Biochemist: We have a nanobody and its target, a sequence from the bacterial cyclic AMP receptor protein.

The target: MAVEGRIARALLDLTKEPDAITHPDGMQLHITRQEIGRIVGCSREMVGRVLKEMEDKELISAHGKTIVVFGTR

The starting nanobody: EVQLVESGGGLVQAGGSLRLSCAASGFTFSSYIMYWYRQAPGKQRVVVASILRVGSTFYSNSVKGRFTISRDNAKNTVYLQMNSLKPEDTAVYYCARHNPYSDDSIDHWGQGTQVTVSS

The predicted pose of the binder on its target:
């Protein structure tokens, strides 16, 4: 599985964690790029690039530690 | 006091299997994301596998398909099943938990357990 797919799966699974917050557009996460990288086994820089690509595709909104994953409820 | 105690390491032939255990105490185990790291001689410590509180698992590319991380919250234990072992898997394996005061760091490590894979 490519690193992009691992990050996307990690974000979806993180929306199921007990500290994820309901959002009108989906689920809100508070997590850093560094922590995502530790979870999926890649660099913080790679995570940043993938999150930017996902945001450009309107799959998420990423602002600092706050990530909204769209379409999740 | 937080404690993480690894066990199950040893010497094994290439192609063999080992199961590592990490017994956790001194904290609410079910509230933490848990990791296995390894450190080969002369190398930095790197993540091998992670397991979320909800049970989702992630692996480095070098071990995917061969290793399985699991957890048993009733026993406060995280496991690493290692199959199809290769000489490059030789390392000290560490159990780790994330730092609740910093989103970015591991705050506790076990003492490590040596895994040696002979060719």
């Amino acid at each position: 599985m490519a690193v992009e797919g691992r990050i996307a799966r990690a974000l979806l699974d993180l929306t199921k964690e007990p500290d994820a917050i309901t959002h009108p557009d989906g689920m809100q996460l508070h997590i850093t790029r560094q922590e995502i990288g530790r979870i999926v086994g890649c660099s913080r820089e790679m995570v940043g690039r993938v999150l930017k690509e996902m945001e450009d595709k309107e799959l998420i909104s990423a602002h600092g530690k706050t990530i909204v994953v769209f379409g999740t409820r | 006091e937080v404690q993480l105690v690894e066990s199950g390491g040893g010497l094994v032939q290439a192609g063999g299997s080992l199961r590592l255990s990490c017994a956790a105490s001194g904290f609410t185990f079910s509230s933490y994301i848990m990791y296995w790291y390894r450190q080969a001689p002369g190398k930095q410590r790197v993540v091998v596998a992670s397991i979320l509180r909800v049970g989702s698992t992630f692996y480095s590319n070098s071990v995917k398909g061969r290793f399985t991380i699991s957890r048993d919250n009733a026993k406060n234990t995280v496991y690493l099943q290692m199959n199809s072992l290769k000489p490059e898997d030789t390392a000290v394996y560490y159990c780790a938990r994330h730092n609740p005061y910093s989103d970015d760091s591991i705050d506790h490590w076990g003492q490590g357990t040596q895994v040696t894979v002979s060719s």

How does this design sit on the target?

Structural biologist: The structures are computed, and every judgment about binding is drawn from them, with nothing measured. Numbering runs sequentially along each chain.

The nanobody covers a mostly helical patch. In CDR2, its L52 lies against target D13, L14 and I39, and its F58 against target R9, A10, I39 and V40. Its S50 hydrogen-bonds to the backbone of target I39, and its R53 forms salt bridges with target E17 and D19 in a loop. Y35 in CDR1 rests on target R38 and I39, while CDR3 reaches target T32, Q34, R38 and K65.

Biochemist: Would D104G tighten or loosen the nanobody's grip?

Structural biologist: Tighten it, by prediction, so this mutant becomes the incumbent, the best design so far and the base for further mutations. The CDR3 aspartate hydrogen-bonds to target T32 and touches Q34. Glycine gives up those contacts but keeps the backbone hydrogen bond to target R38, and binder R53 gains contact with target P18. Glycine's flexibility or small size may let the loop settle more comfortably.

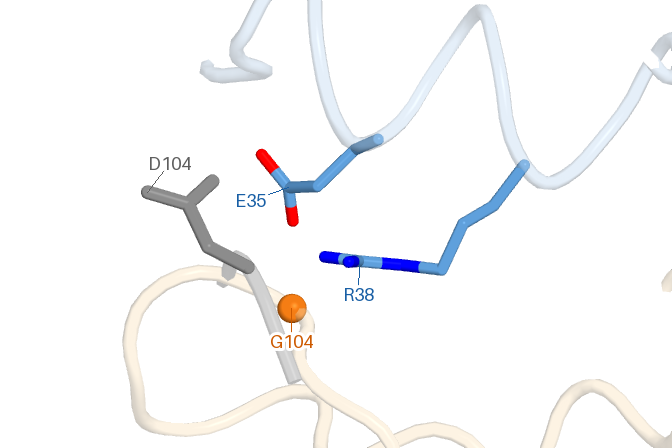
D104G near target E35 and R38, with the old side chain gray, the new residue orange and target residues blue. Dashes in these pictures mark polar contacts in a single prediction; the description keeps to bonds found in a majority of the models.

Biochemist: Is the binder improved by Y101G?

Structural biologist: It appears not; predicted binding is about the same, and the incumbent stays. This CDR3 tyrosine has no consistent contact with the target, so there seems little to lose. Glycine makes a backbone hydrogen bond to target E35, which brings no evident advantage.

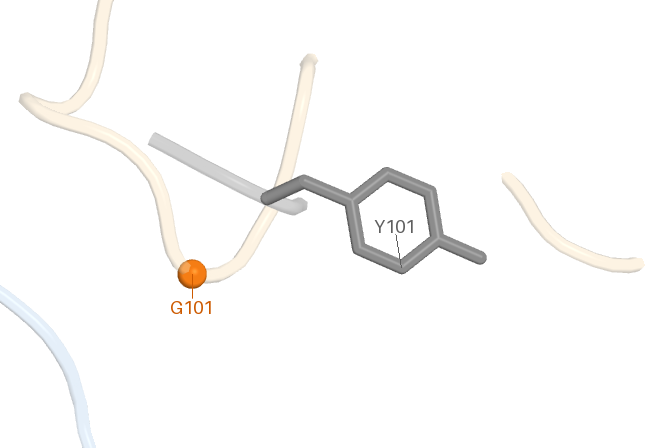
Y101G, with no target residue near enough to be drawn.

Biochemist: If S56N were the only difference from the incumbent, would binding remain the same?

Structural biologist: Yes, it is expected to stay about level, so the mutant is set aside. In CDR2, serine hydrogen-bonds to target D13, whereas asparagine only leans against it. Binder F58 gains contact with target D13, and binder R53 loses its packing against target E17. These shifts may cancel.

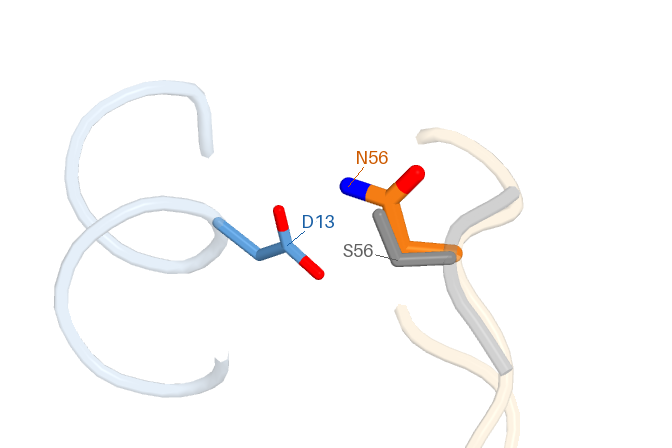
S56N beside target D13.

Biochemist: I'm deciding whether to order G104Y. Does it bind better or worse than the incumbent?

Structural biologist: Worse; predicted binding drops. Tyrosine keeps the backbone hydrogen bond to target R38 and adds nothing, so the contacts don't explain the loss. The loop may simply accommodate glycine more easily than a bulky ring.

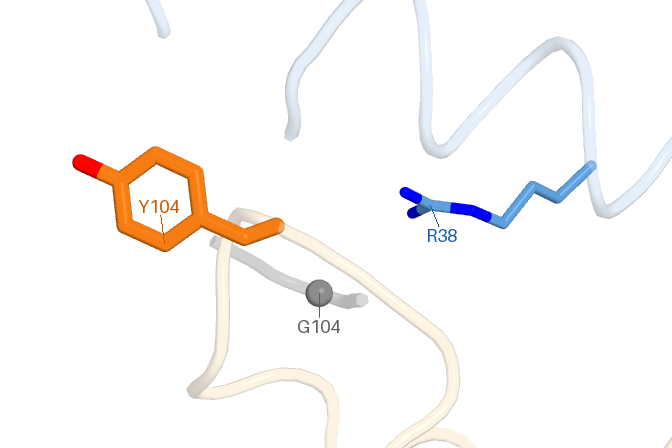
G104Y beside target R38.

Biochemist: Choose one label for Y35H with L52D: beneficial, detrimental or neutral.

Structural biologist: Strongly detrimental in the prediction, which can no longer place the nanobody reliably. In the incumbent, Y35 covers target R38 and I39, and L52 nestles among target D13, L14, E17 and I39. Aspartate would bring a negative charge next to both hydrophobic and acidic side chains, while histidine offers less surface than tyrosine. Either could be responsible.

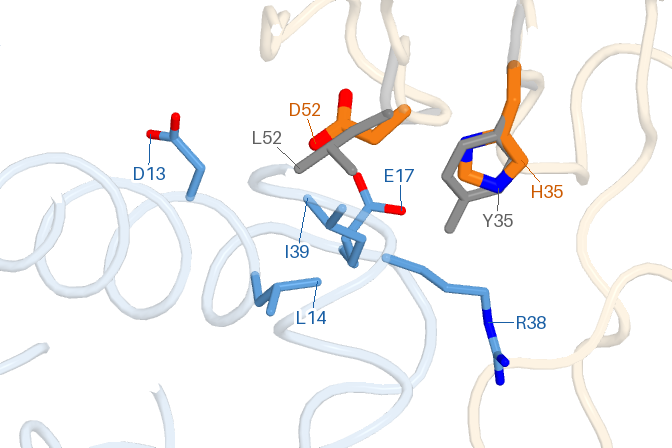
Y35H and L52D overlaid on the incumbent's pose, with target D13, L14, E17, R38 and I39.

Biochemist: Is I33N with L52E a gain, a loss or neutral for binding?

Structural biologist: A large predicted loss, with no trustworthy bound arrangement. Binder I33, in CDR1, only grazes target E17 and I39, while binder L52 is closely packed. I suspect glutamate is repelled by target D13 and E17, although the polar replacement at 33 may contribute.

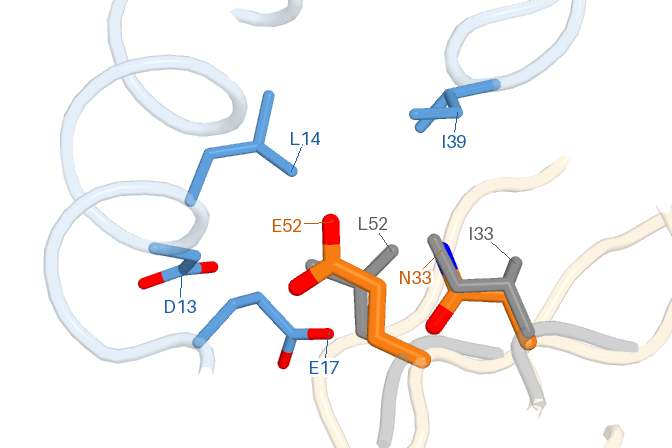
I33N and L52E overlaid on the incumbent's pose, with target D13, L14, E17 and I39.

Biochemist: Would R53L tighten or loosen the grip?

Structural biologist: Loosen it greatly, according to the prediction. The binder's arginine pairs with target E17 and D19, lies against P18 and makes a backbone hydrogen bond to E17. Leucine cannot form salt bridges, and the mutant finds no convincing position. Since nothing else is mutated, the arginine itself matters, probably through its positive charge and reach.

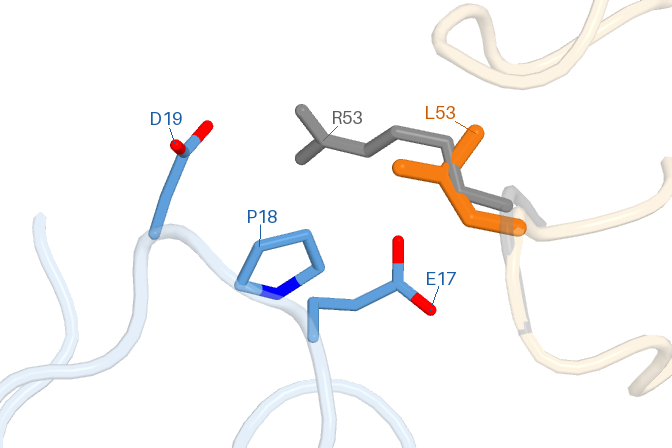
R53L with target E17, P18 and D19.

Biochemist: Is the binder improved by L52R together with G104N?

Structural biologist: It appears not; modelled binding worsens sharply, and the docking becomes uncertain. Arginine might seem suited to target D13 and E17, but the leucine it replaces also meets target L14 and I39, where a long charged group probably fits poorly. Losing the CDR3 glycine could add its own cost.

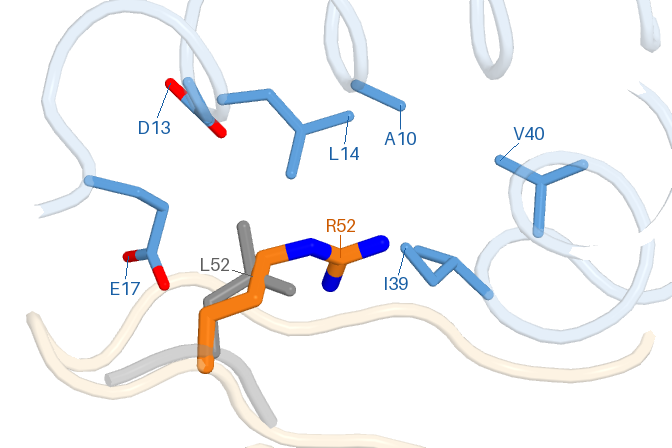
L52R overlaid on the incumbent's pose, with target A10, D13, L14, E17, I39 and V40.

Biochemist: With G104L as the only difference, would binding remain the same?

Structural biologist: No, it is predicted to fall a long way. The backbone hydrogen bond to target R38 disappears, and leucine finds no lasting contact. Aspartate, tyrosine and leucine all trail glycine here despite their different chemistry, which suggests a constraint on loop shape or space.

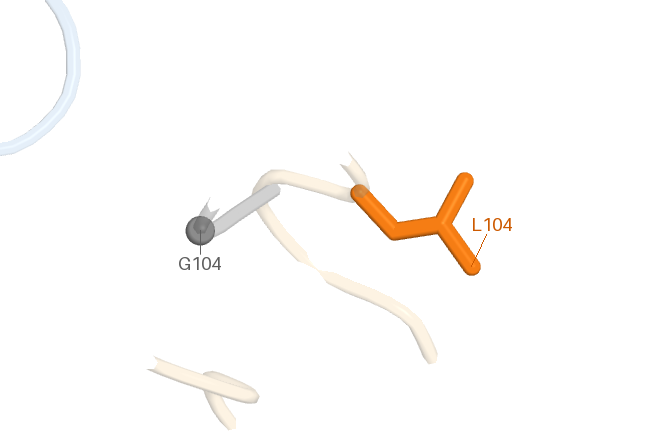
G104L, with no target residue close enough to show.

Biochemist: Suppose I order V54N with F58Y. Does that bind better or worse?

Structural biologist: Much worse, as computed, and its placement is too doubtful to read contacts from. In the incumbent's CDR2, V54 touches target K16 and E17, with a backbone hydrogen bond to the latter, and F58 covers target R9, A10, I39 and V40. Both mutations add polarity where side chains pack, which may be costly, but their effects can't be separated.

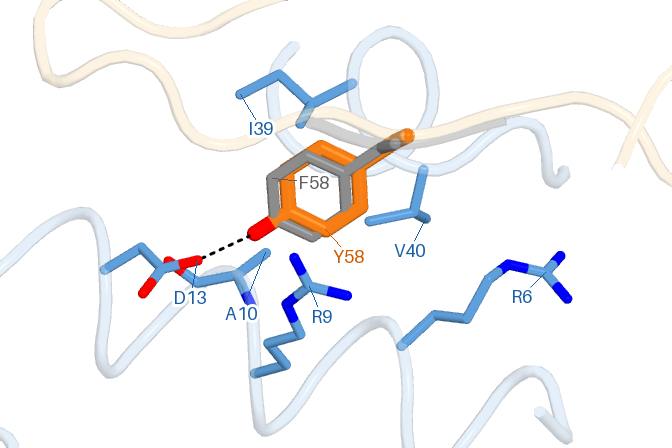
F58Y with target R6, R9, A10, D13, I39 and V40.

Biochemist: Is R53L with H98N beneficial, detrimental or neutral?

Structural biologist: Detrimental, by a wide predicted margin, with no dependable complex. The arginine that pairs with target E17 and D19 is gone, as is the CDR3 histidine resting on target E35. R53L alone already causes a large drop, so this says little about H98N.

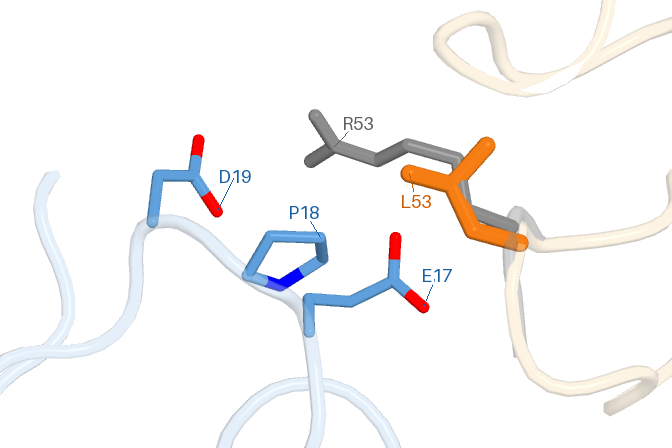
R53L overlaid on the incumbent's pose, with target E17, P18 and D19.

Biochemist: Label S50W with F58W as gain, loss or neutral.

Structural biologist: Loss, and the prediction makes it a large one. Binder S50 sits close enough to hydrogen-bond to the backbone of target I39, and binder F58 lies against that same residue. Two tryptophans probably overcrowd this spot, though there is no reliable bound structure to show it.

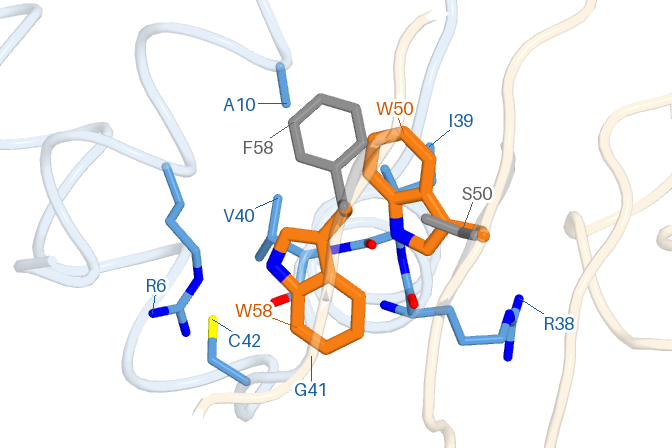
S50W and F58W overlaid on the incumbent's pose, with target R6, A10, R38, I39, V40, G41 and C42.

Biochemist: Would Y35E with L52F tighten or loosen the grip?

Structural biologist: Loosen it severely in the model, leaving the binding position unresolved. Both original residues touch target I39. Glutamate could in principle pair with target R38, but it lacks tyrosine's broad ring. Phenylalanine is hydrophobic like leucine, yet may be too large or rigid. Neither can be blamed alone.

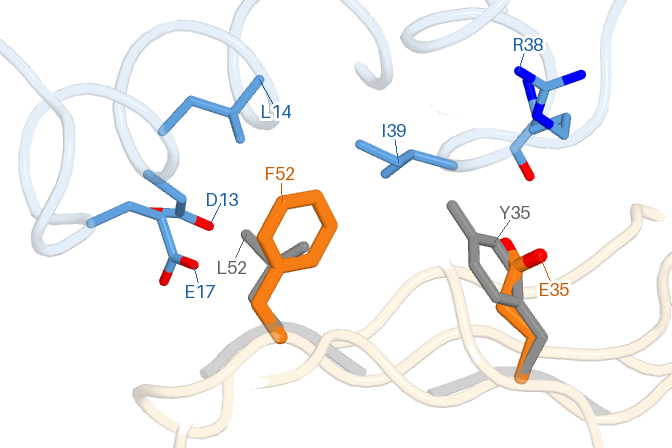
Y35E and L52F overlaid on the incumbent's pose, with target D13, L14, E17, R38 and I39.

Biochemist: Does Y35N with F58V improve the binder?

Structural biologist: It appears not; expected binding is far weaker, and no clear docking emerges. Both aromatic rings that the incumbent lays against target I39 give way to shorter side chains. These probably leave that residue and its neighbours R38 and V40 poorly covered.

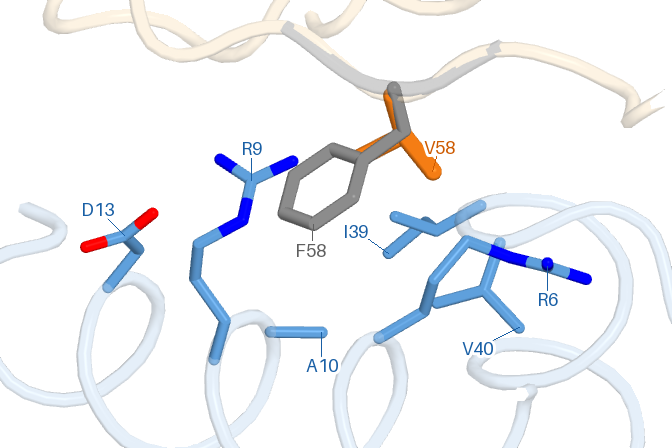
F58V overlaid on the incumbent's pose, with target R6, R9, A10, D13, I39 and V40.

Biochemist: If S56N and Y101G together were the only differences, would binding remain the same?

Structural biologist: No, it is predicted to increase, and both join D104G in the new incumbent. As with S56N alone, binder residue 56 loses its hydrogen bond to target D13 but stays in contact, binder F58 reaches target D13, and binder R53 stops packing against target E17. Binder G101 merely brushes target E35 and K65. These contacts don't explain why two individually neutral mutations help together.

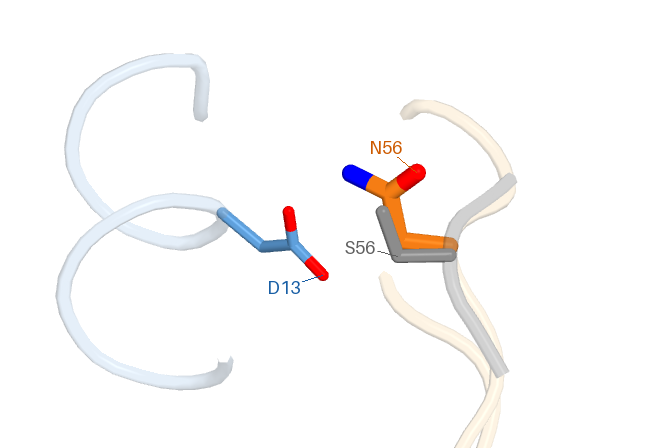
S56N next to target D13.

Biochemist: I'm considering ordering F58H with N99D. Better or worse than that incumbent?

Structural biologist: Better; predicted binding improves, and both mutations are kept. Histidine still lies against target R9, A10 and I39, and it trades phenylalanine's packing with D13 and V40 for hydrogen bonds to R9 and D13. A small polar ring plausibly suits this border between charged and hydrophobic surface. In CDR3, N99 skims target E35, while D99 has no persistent contact. Histidine offers the more visible explanation, but the gain belongs to the pair.

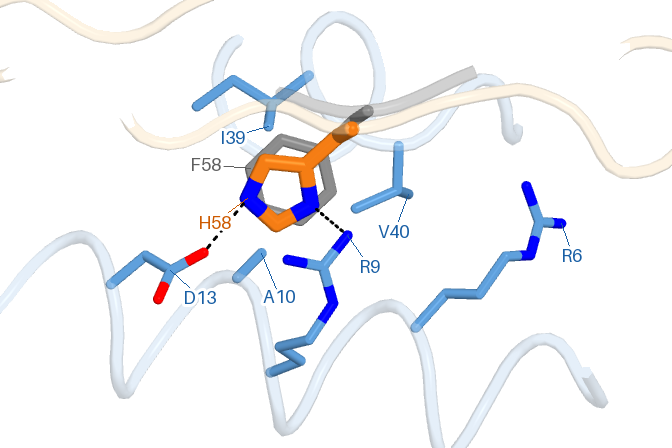
F58H with target R6, R9, A10, D13, I39 and V40.

Biochemist: Choose a label for H58Y: beneficial, detrimental or neutral.

Structural biologist: Detrimental, as modelled, so histidine stays. Tyrosine keeps the hydrogen bond to target D13 and packs more widely, adding D13 and V40, but it loses the hydrogen bond to target R9. Histidine's size and bonding geometry seem to be worth more than the extra coverage.

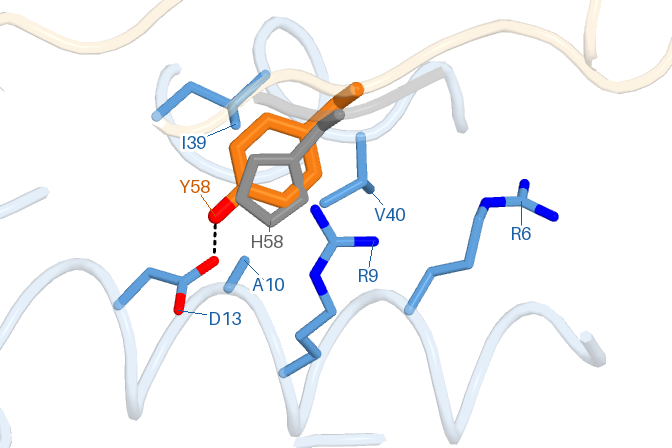
H58Y with target R6, R9, A10, D13, I39 and V40.

Biochemist: Which design ranks highest overall?

Structural biologist: The one carrying S56N, F58H, N99D, Y101G and D104G. Its predicted binding is far better than the starting design's, and its interface is modelled with confidence.

Its sequence: EVQLVESGGGLVQAGGSLRLSCAASGFTFSSYIMYWYRQAPGKQRVVVASILRVGNTHYSNSVKGRFTISRDNAKNTVYLQMNSLKPEDTAVYYCARHDPGSDGSIDHWGQGTQVTVSS

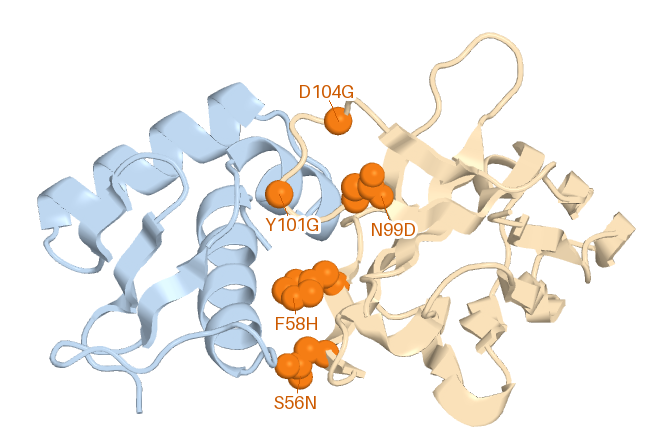
The whole final complex, with the target pale blue, the nanobody pale orange and side chains that differ from the start as orange spheres.

Biochemist: So what does this target want from a binder?

Structural biologist: The predictions favor an interface carried by CDR2, with help from CDR1. Around target I39, they favor a binder with aromatic Y35, small S50, aliphatic L52 and a compact ring at 58, where histidine can also hydrogen-bond to target R9 and D13. The evidence for 35, 50 and 52 comes only from paired mutations. The target's acidic E17 and D19 call for arginine at binder position 53, supported by backbone hydrogen bonds from binder R53 and V54 to target E17.

In CDR3, the predictions favor glycine at 104, even though it is not among the final design's main contacts. Binder G101 helps in combination with N56, and D99 is supported only alongside H58. They argue against putting a charge at binder position 52, removing the charge at 53, crowding 50 and 58 with tryptophans, stripping the rings from 35 and 58, or adding bulk at 104.